# An antibody Fv at the surface of a DUF5615 protein

The target was a DUF5615 domain-containing protein from Actinomycetes.

Target sequence: MSAERLLLDEMFSPQLAQALHDDGFDVRAVAGDPSLAAASDVDVATWAARDGRRVLTENVRDYVPLVSALEPPLRLLLTSSRRYPRSRRNPAPLLKALTDWLGAGVDRGPIEWLP

Starting Fv, numbered sequentially along each chain: VH: EVKLHQSGAELVNPGASVKISCKAPGYTFTSVNSEWVKQRPGHGLEWIGEIFPTFGVTNYNEKFKDKATFTADTSSNTAYMQLSSLTSDDSAVYYCAKLFRRYWGQGTTVTVSS VL: DIELTQSPSSMYASLGERVTITCKASQDVDDDINWFQQKPGKSPKTLIYHADRLMDGVPSRFSGSGSGQDYSLIISSLEFEDMGIYYCLQDDDLPWTFGGGTKLELK

A model of the two together, with the target as the first chain:
């Protein structure tokens, strides 16, 4: 089990975070958190960096420039819906990928792709 | 090592139904997925299907679609599989697994009398 | 359904020997191959997931390799406790399917 703590950006289902959380992973979602409601990408990234959380996002354009722009630096896990659909009707591909990623006990860089 | 606890062995008549339980210790381990596997002597392992309780989603292997029904009780960390209309071909050991097969139950032997 | 063909179906090996078990899929499974060990009277135990990722608590003498359609489980130096049946499973395309198993016995 890695010590990674994730924050799912607003495009990800809060049910995804709930399922992972209930099975012992430290995962939160913007979409299910009233304190982050209507927050900008910069605000989300700032909060995540200060809370020691890696942001899961598909939004390379908006989040990647923030990695070195913030103090402490932002950490990202990048994915795409073509590879891992976000559909609640088909949760298995994304859940499996995140479970595998979170379960691996490897050192990681500031920007990682969900393989 | 986390071990799942399955309900005990069943000896039943043809045509009956059985419901096998699979409980994780502690508060969690039922929300991502639970999977079910059948093993008969000489037939290896067969995947029956899975349930994702938080999403209300099930995936059944077509071979078992009319045989098995999955439910879950997240408040008790317990997944269930009901097998219906039992025949001798259903005599097997049934295993549950959770969190994409990271944890396995001890197996439940079902014997359908001939 | 994706068919997994394991080879050999059974084998004898000596303690300390390097053992290789193969699993060939009927189509590319994109590294979605998992390996399990089952000892007599026991449940399966997951050894390897995603082709080459070692499950926590599994001895480092076990490793996985391969890509596409061709995957292998390797035991670098066989120990007595490694006797049992080994299965591969693909979880790339529904329904998930197991290989036929490989029985590993002491020579």
């Amino acid at each position: 089990m890695s010590a990674e703590r994730l924050l799912l950006d607003e495009m990800f289902s809060p049910q995804l975070a709930q399922a992972l959380h209930d099975d012992g992973f430290d995962v939160r979602a913007v979409a299910g958190d009233p304190s982050l409601a209507a927050a900008s990408d910069v605000d989300v990234a700032t909060w995540a960096a200060r809370d020691g959380r890696r942001v899961l996002t598909e939004n390379v354009r908006d989040y990647v420039p923030l990695v070195s722009a913030l103090e402490p630096p932002l950490r990202l896990l990048l994915t795409s819906s073509r590879r891992y659909p976000r559909s609640r009707r088909n949760p298995a591909p994304l859940l499996k990928a995140l479970t595998d990623w979170l379960g691996a006990g490897v050192d990681r860089g500031p920007i990682e792709w969900l393989p | 090592e986390v071990k799942l606890h399955q309900s005990g062995a069943e000896l039943v008549n043809p045509g009956a139904s059985v419901k096998i339980s699979c409980k994780a210790p502690g508060y969690t381990f039922t929300s991502v997925n639970s999977e079910w596997v059948k093993q008969r002597p000489g037939h290896g392992l067969e995947w029956i299907g899975e349930i994702f309780p938080t999403f209300g989603v099930t995936n059944y292997n077509e071979k078992f679609k009319d045989k098995a029904t999955f439910t879950a009780d997240t408040s008790s960390n317990t997944a269930y599989m009901q097998l219906s209309s039992l025949t001798s071909d259903d005599s097997a050991v049934y295993y549950c697994a959770k969190l994409f097969r990271r944890y396995w139950g001890q197996g439940t032997t079902v014997t359908v009398s001939s | 359904d994706i068919e997994l063909t394991q080879s050999p179906s059974s084998m004898y090996a000596s303690l300390g020997e390097r053992v290789t078990i193969t699993c060939k899929a009927s189509q590319d499974v994109d590294d979605d191959i998992n390996w399990f060990q089952q000892k007599p009277g026991k449940s399966p135990k997951t050894l390897i997931y995603h082709a080459d990722r070692l499950m926590d608590g599994v001895p480092s003498r076990f490793s996985g390799s391969g890509s596409g359609q061709d995957y292998s489980l390797i035991i670098s130096s066989l120990e007595f406790e490694d006797m049992g049946i080994y299965y591969c499973l693909q979880d790339d395309d529904l329904p998930w399917t197991f290989g036929g198993g490989t029985k590993l016995e002491l020579k």

The structures and outcomes described here are plausible but untested predictions from a structural model.

## Around target P91 and K96

The first candidate combined heavy F52->W with light Y49->F. Heavy F52, in CDR-H2, had rested on target P91, A92 and L95, and light Y49, in the framework, on target D100. For this variant, the predicted strength of binding shrank greatly, and the starting design remained the parent sequence. No reliable binding arrangement emerged. The indole may have been too large or the lost hydroxyl useful, but the two effects could not be separated.

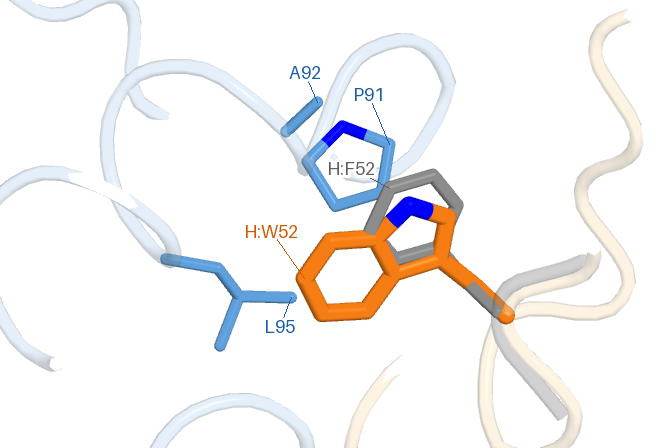
Heavy F52->W laid onto the parent's pose near target P91, A92 and L95, with the old side chain gray, the new one orange and target residues blue. Each close-up shows one of several predicted models, with close polar atoms joined by dashes; some don't hold up in repeat predictions, and the text doesn't count them.

Light D32->W replaced a CDR-L1 aspartate that had formed a salt bridge with target K96. The calculation gave much weaker binding, and the swap was dropped. The model could not place the Fv with confidence, perhaps because a bulky, rigid ring system fitted poorly at this polar site.

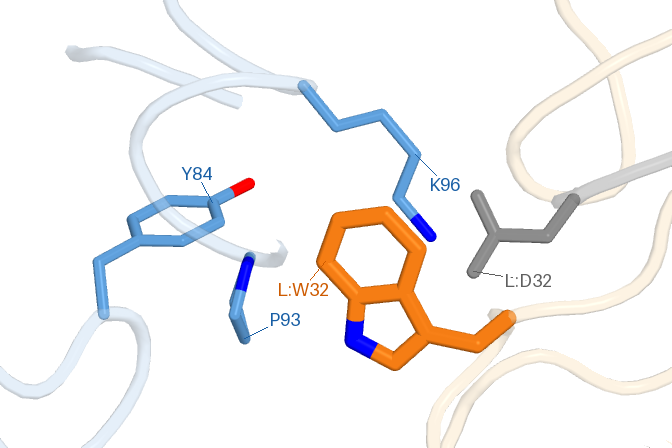
Light D32->W with target Y84, P93 and K96.

## Heavy CDR-H1 and CDR-H2

Heavy V32->I came with light R53->N. The CDR-H1 valine had lain against target A19, L20, D23 and L95, with a backbone hydrogen bond to D23. The CDR-L2 arginine had only grazed target D100, A104 and P115. Relative to the parent sequence, predicted binding improved, and both swaps were carried forward.

Heavy I32 kept the valine's contacts and also reached target F25. Light N53 merely brushed target A104, and light D56 lost a hydrogen bond to the backbone of target M1. An extra carbon plausibly filled the hydrophobic patch better, although neither swap was tested alone.

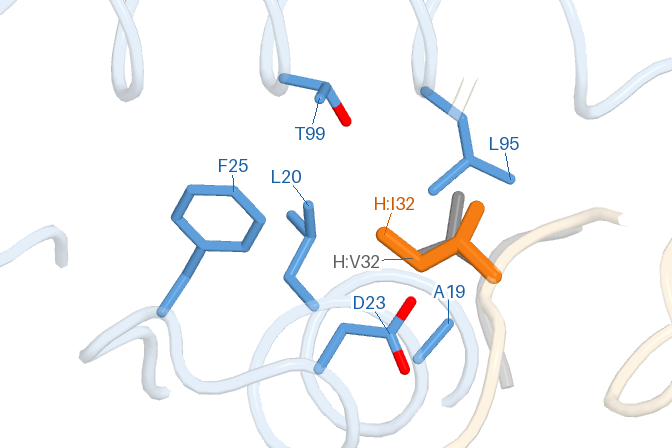
Heavy V32->I among target A19, L20, D23, F25 and L95.

Heavy I32->F then put a ring in place of the isoleucine that touched target A19, L20, D23, F25 and L95. Modelled binding went down, so isoleucine stayed. The phenylalanine lost L20, F25 and the backbone hydrogen bond to D23, while heavy F55 came away from target L95. Light H50 gained contact with target P115 and light D56 regained its bond to target M1, evidently without making up the loss. The ring was probably the wrong shape to settle into the patch.

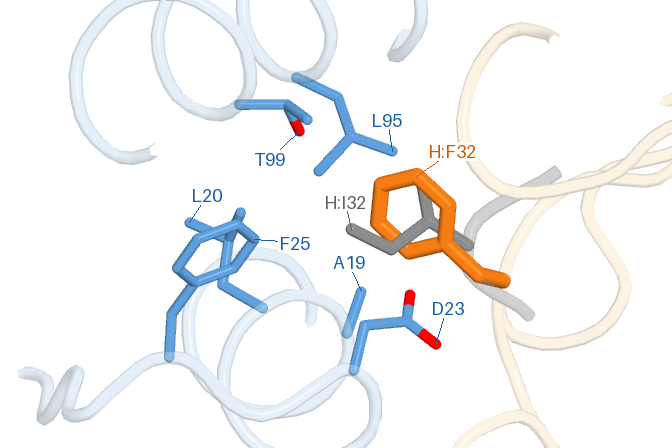
Heavy I32->F among target A19, L20, D23, F25 and L95.

Heavy T54->L changed a CDR-H2 threonine that had leaned on target A19. The predicted strength of binding grew, and this candidate became the parent sequence. Leucine kept the A19 contact and added a backbone hydrogen bond to target Q15, while heavy S31 gained a hydrogen bond to target D23. A larger nonpolar side chain probably covered the alanine better and seated the loops more snugly along that helix.

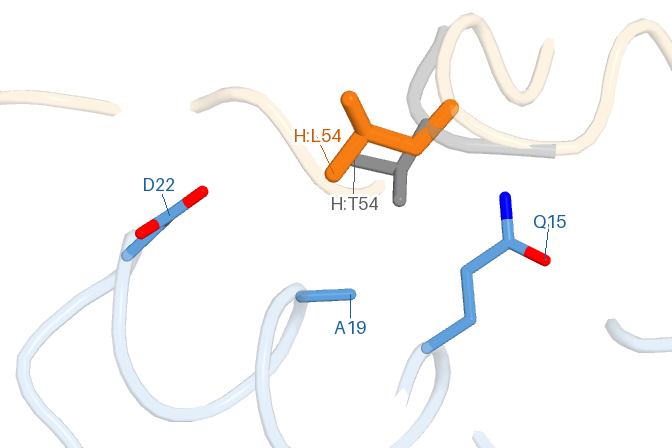
Heavy T54->L beside target Q15, A19 and D22.

Heavy S34->T and light I33->L altered CDR-H1 and CDR-L1 residues that had no lasting contact with the target. Computed binding was essentially unaltered, and the parent sequence was retained. Neither new side chain engaged the target, as might be expected of conservative swaps away from the contact surface.

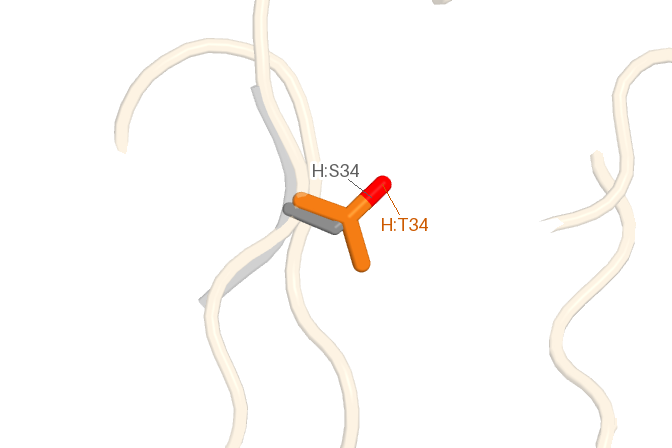
Heavy S34->T, with no target residue close enough to be drawn.

The next candidate paired heavy I32->L with heavy V57->F. In the parent sequence, I32 touched target A19, L20, D23 and L95, and V57, in CDR-H2, sat against target R89 and P91. Predicted binding deteriorated sharply, and both swaps were discarded.

Leucine reproduced the isoleucine's contacts, and phenylalanine added target N90. Elsewhere, however, heavy S31 lost a hydrogen bond to target D23, heavy F55 left target R88, and heavy R102 no longer lay against target T99. Either the altered branching or the added bulk may have nudged the Fv out of register.

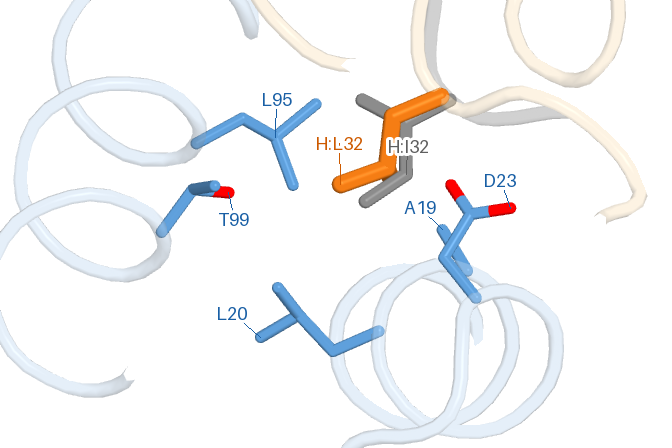
Heavy I32->L among target A19, L20, D23 and L95.

## Light CDR-L1 and CDR-L2

Light D32->Y returned to the aspartate paired with target K96. Binding was predicted to go down, and the swap was not kept. Tyrosine lay against K96 and hydrogen-bonded to target Y84, but the salt bridge was gone. As with tryptophan, an aromatic ring seemed a poor match for this polar spot.

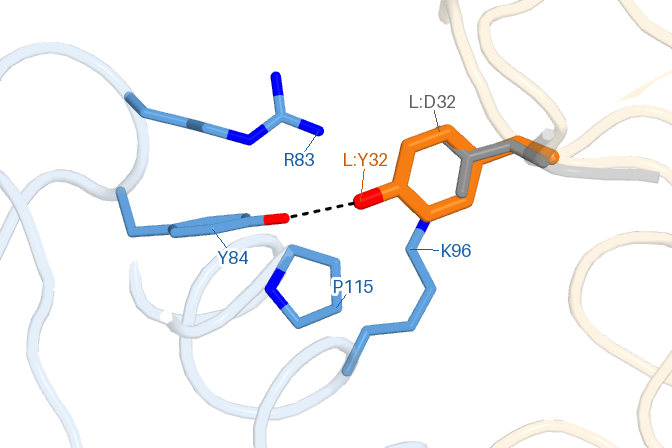
Light D32->Y with target R83, Y84 and K96.

Light D32->R reversed the charge of the same K96 partner, alongside light N53->D at a residue that only skimmed target A104. The modelled strength of binding persisted at about the same level, and the parent sequence stood.

Light R32 hydrogen-bonded to target Y84 but sat near the like charge of target R83, and light D53 made no stable contact. Heavy R101 came close to target K96, another like-charge pairing. Light D91 lost its packing and backbone hydrogen bond with K96, and heavy L99 left target D23. These contacts did not explain the neutral result. It suggested that the light D32 salt bridge was dispensable in this combination, and that the aromatic swaps had suffered at least partly from their shape.

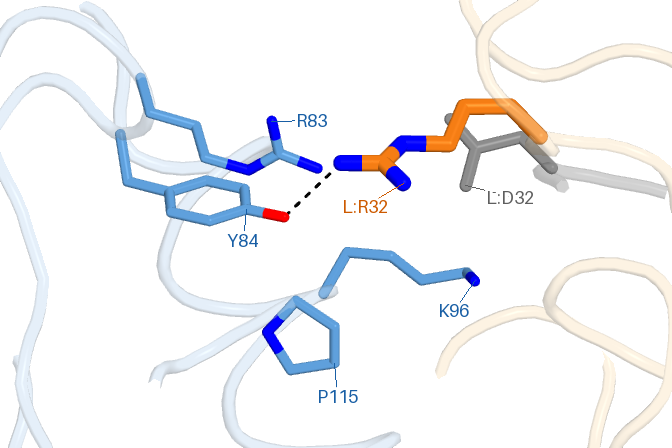
Light D32->R with target R83, Y84 and K96.

## Heavy CDR-H3 and its neighboring loops

Heavy L54->Y was combined with heavy R102->M. L54 had covered target A19 and made a backbone hydrogen bond to Q15, while R102, in CDR-H3, had touched target T99 and formed a salt bridge with D100. The prediction was for far weaker binding, and neither swap was retained. The model found no dependable pose. Crowding by the tyrosine or loss of the charge pair could each have been responsible.

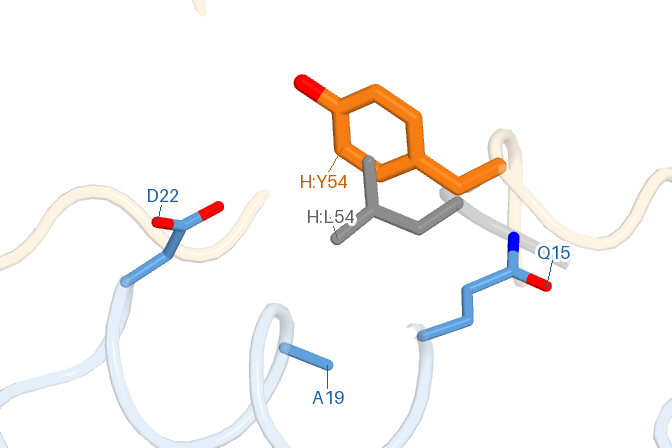
Heavy L54->Y laid onto the parent's pose near target Q15, A19 and D22.

Heavy S34->T reappeared, now with heavy R101->A in CDR-H3. Neither original residue held a steady contact with the target. Predicted binding improved greatly, and the candidate became the parent sequence.

The new residues made no steady contact either, but CDR-H1 engaged the target differently. Heavy F29 settled against target D23, and heavy T30 formed hydrogen bonds to the backbone of target D22, one through its own backbone. Heavy I32 gave up target A19, L20 and its backbone bond to D23. The benefit was therefore probably indirect, perhaps through loop shape or the removal of a positive charge that could approach target K96. S34->T had made little difference in its earlier pairing, which hinted at a role for R101->A, but no variant isolated it.

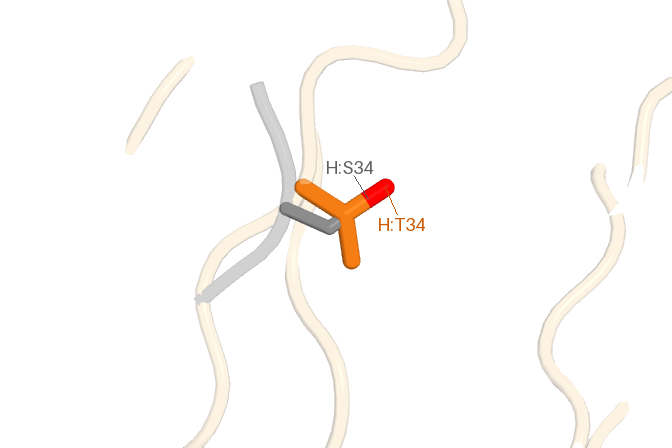
Heavy S34->T, shown without target residues because none is close enough.

Heavy S31->H came with heavy F55->Y. The CDR-H1 serine had touched target A19 and hydrogen-bonded to D23 through both backbone and side chain. The CDR-H2 phenylalanine had nestled among target Q15, L16, R88 and P91. Computed binding fell steeply, and the pair was set aside. No trustworthy complex was obtained. Histidine may have been too large for the serine's place, or the tyrosine hydroxyl may have been buried without a partner.

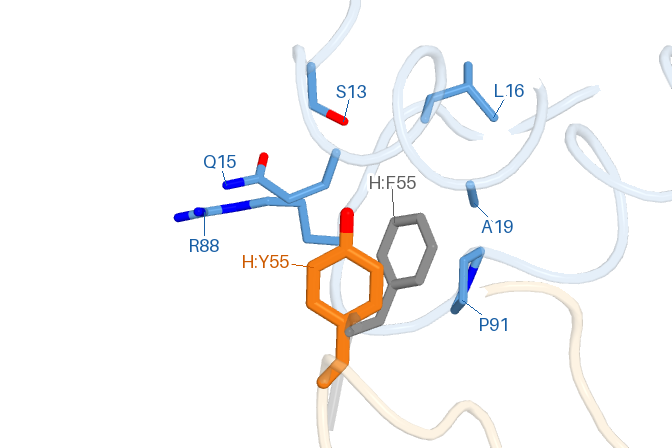
Heavy F55->Y laid onto the parent's pose near target Q15, L16, R88 and P91.

Heavy V57->I and heavy L99->R changed the valine against target R89 and P91 and a CDR-H3 leucine against target D23, F25 and T99. The predicted strength of binding shrank markedly, leaving the parent sequence in place.

Isoleucine kept the valine's partners. Arginine still touched F25 and T99, and formed a salt bridge with D23 and a hydrogen bond to its backbone. Heavy I32 gained contact with target A19 and D23, and heavy F55 traded target L16 for L95, but heavy T30 lost both bonds to target D22. The new charge pair may have come at the cost of the CDR-H1 arrangement, though the swap at heavy 57 could also have contributed.

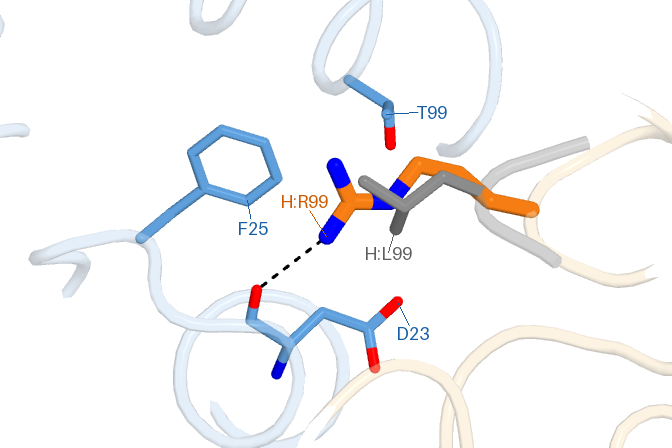
Heavy L99->R with target D23, F25 and T99.

## Around target D23 and D100

Heavy S31->I replaced the serine that touched target A19 and hydrogen-bonded to D23. It came with light D56->Y, at a CDR-L2 residue in glancing contact with target M1. Much weaker binding was computed, and both swaps were dropped.

Heavy I31 only brushed target D22 and D23, and light Y56 had no consistent partner. Heavy F29 left target D23, heavy T30 lost one bond to target D22, and heavy L99 left target F25. Isoleucine has no hydroxyl to offer a carboxylate, and its bulk may have lifted the loop, though its effect was not separated from the tyrosine's.

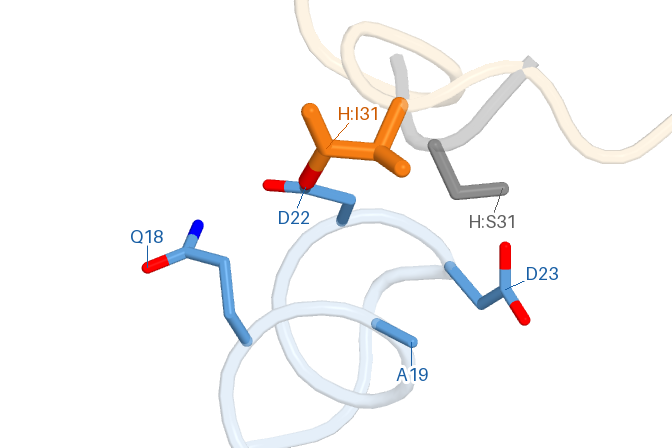
Heavy S31->I near target A19, D22 and D23.

Heavy F29->W enlarged the CDR-H1 ring that lay against target D23. Relative to the parent sequence, modelled binding deteriorated severely, so phenylalanine was kept. Tryptophan made only faint contact with target D22 and D23, and heavy S31 lost target A19. The larger ring probably disturbed the loop's fit against the helix.

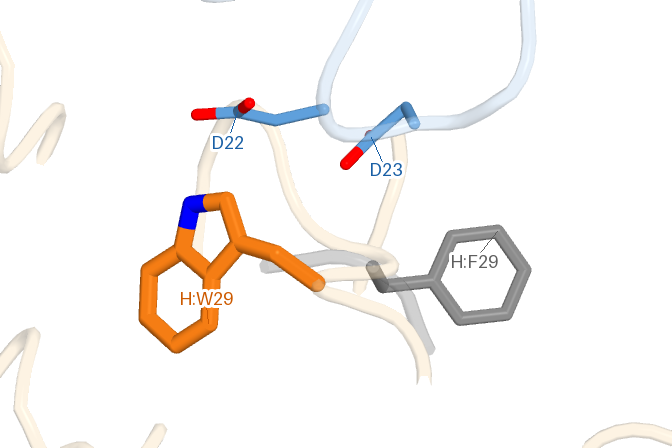
Heavy F29->W near target D22 and D23.

Light H50->W was paired with light D91->W. The CDR-L2 histidine had rested on target D100, and the CDR-L3 aspartate had lain against target K96 in a salt bridge. Predicted binding went down sharply, and the parent sequence was unchanged. The model could not settle on a pose. Two large rings probably crowded this charged surface, and a salt-bridge partner had been removed as well.

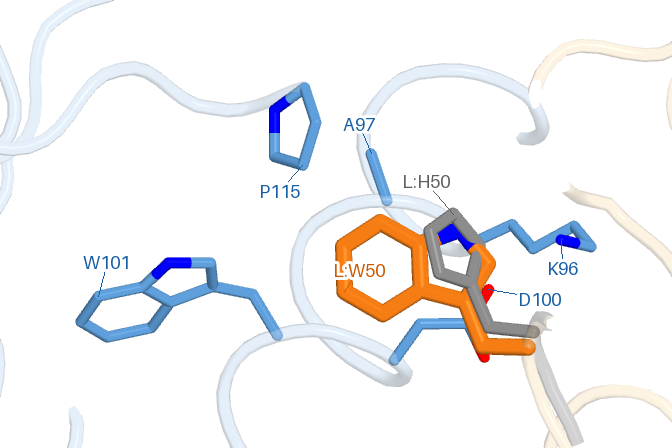
Light H50->W laid onto the parent's pose near target K96, A97, D100 and W101.

## The assembled interface

The best design carried heavy V32->I, S34->T, T54->L and R101->A, together with light R53->N. It was predicted to bind far better than the starting Fv, with a confidently modelled interface.

Final sequence: VH: EVKLHQSGAELVNPGASVKISCKAPGYTFTSINTEWVKQRPGHGLEWIGEIFPLFGVTNYNEKFKDKATFTADTSSNTAYMQLSSLTSDDSAVYYCAKLFARYWGQGTTVTVSS VL: DIELTQSPSSMYASLGERVTITCKASQDVDDDINWFQQKPGKSPKTLIYHADNLMDGVPSRFSGSGSGQDYSLIISSLEFEDMGIYYCLQDDDLPWTFGGGTKLELK

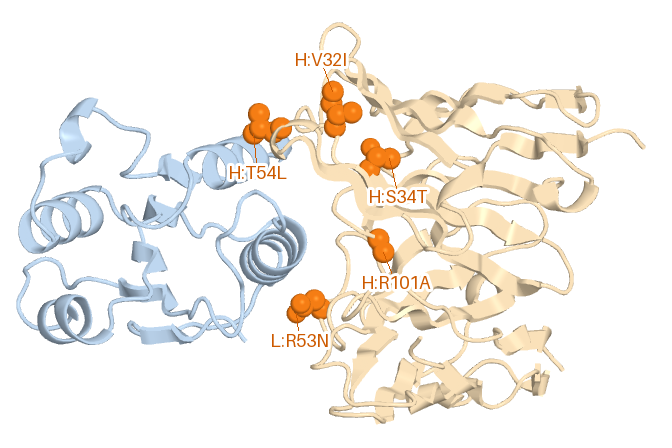
The whole final complex, with the target pale blue, the binder pale orange and side chains that differ from the start as orange spheres.

Along the target's Q15 to D23 stretch, the predictions favored a closely fitted CDR-H1. This meant phenylalanine at heavy 29, threonine at heavy 30 bonding to the D22 backbone, and a small hydrogen-bonding serine at heavy 31 facing D23. Leucine at heavy 54 suited target A19. Isoleucine was preferred to phenylalanine at heavy 32, although it no longer made steady contact in the final model.

The target's nonpolar surfaces were best served by the hydrophobic residues already present: heavy F52, F55 and V57 around P91, and heavy L99 and F100 across F25, L95 and T99. Target K96 paired with light D91 and D32, the latter apparently less essential. Light Y49 and H50 covered target D100, with Y49 also bonding to the backbone of target G103 and A104, while heavy R102 bonded to that of T99. Away from direct contact, threonine at heavy 34 and alanine at heavy 101 were favored as a pair.

The predictions argued chiefly against added aromatic bulk. Every candidate that introduced tryptophan or tyrosine fared worse, with single swaps showing the cost of large rings at heavy 29, heavy 32 and light 32. They also gave no support to a new salt bridge or extra contact that came with the loss of the CDR-H1 hydrogen bonds to target D22 and D23.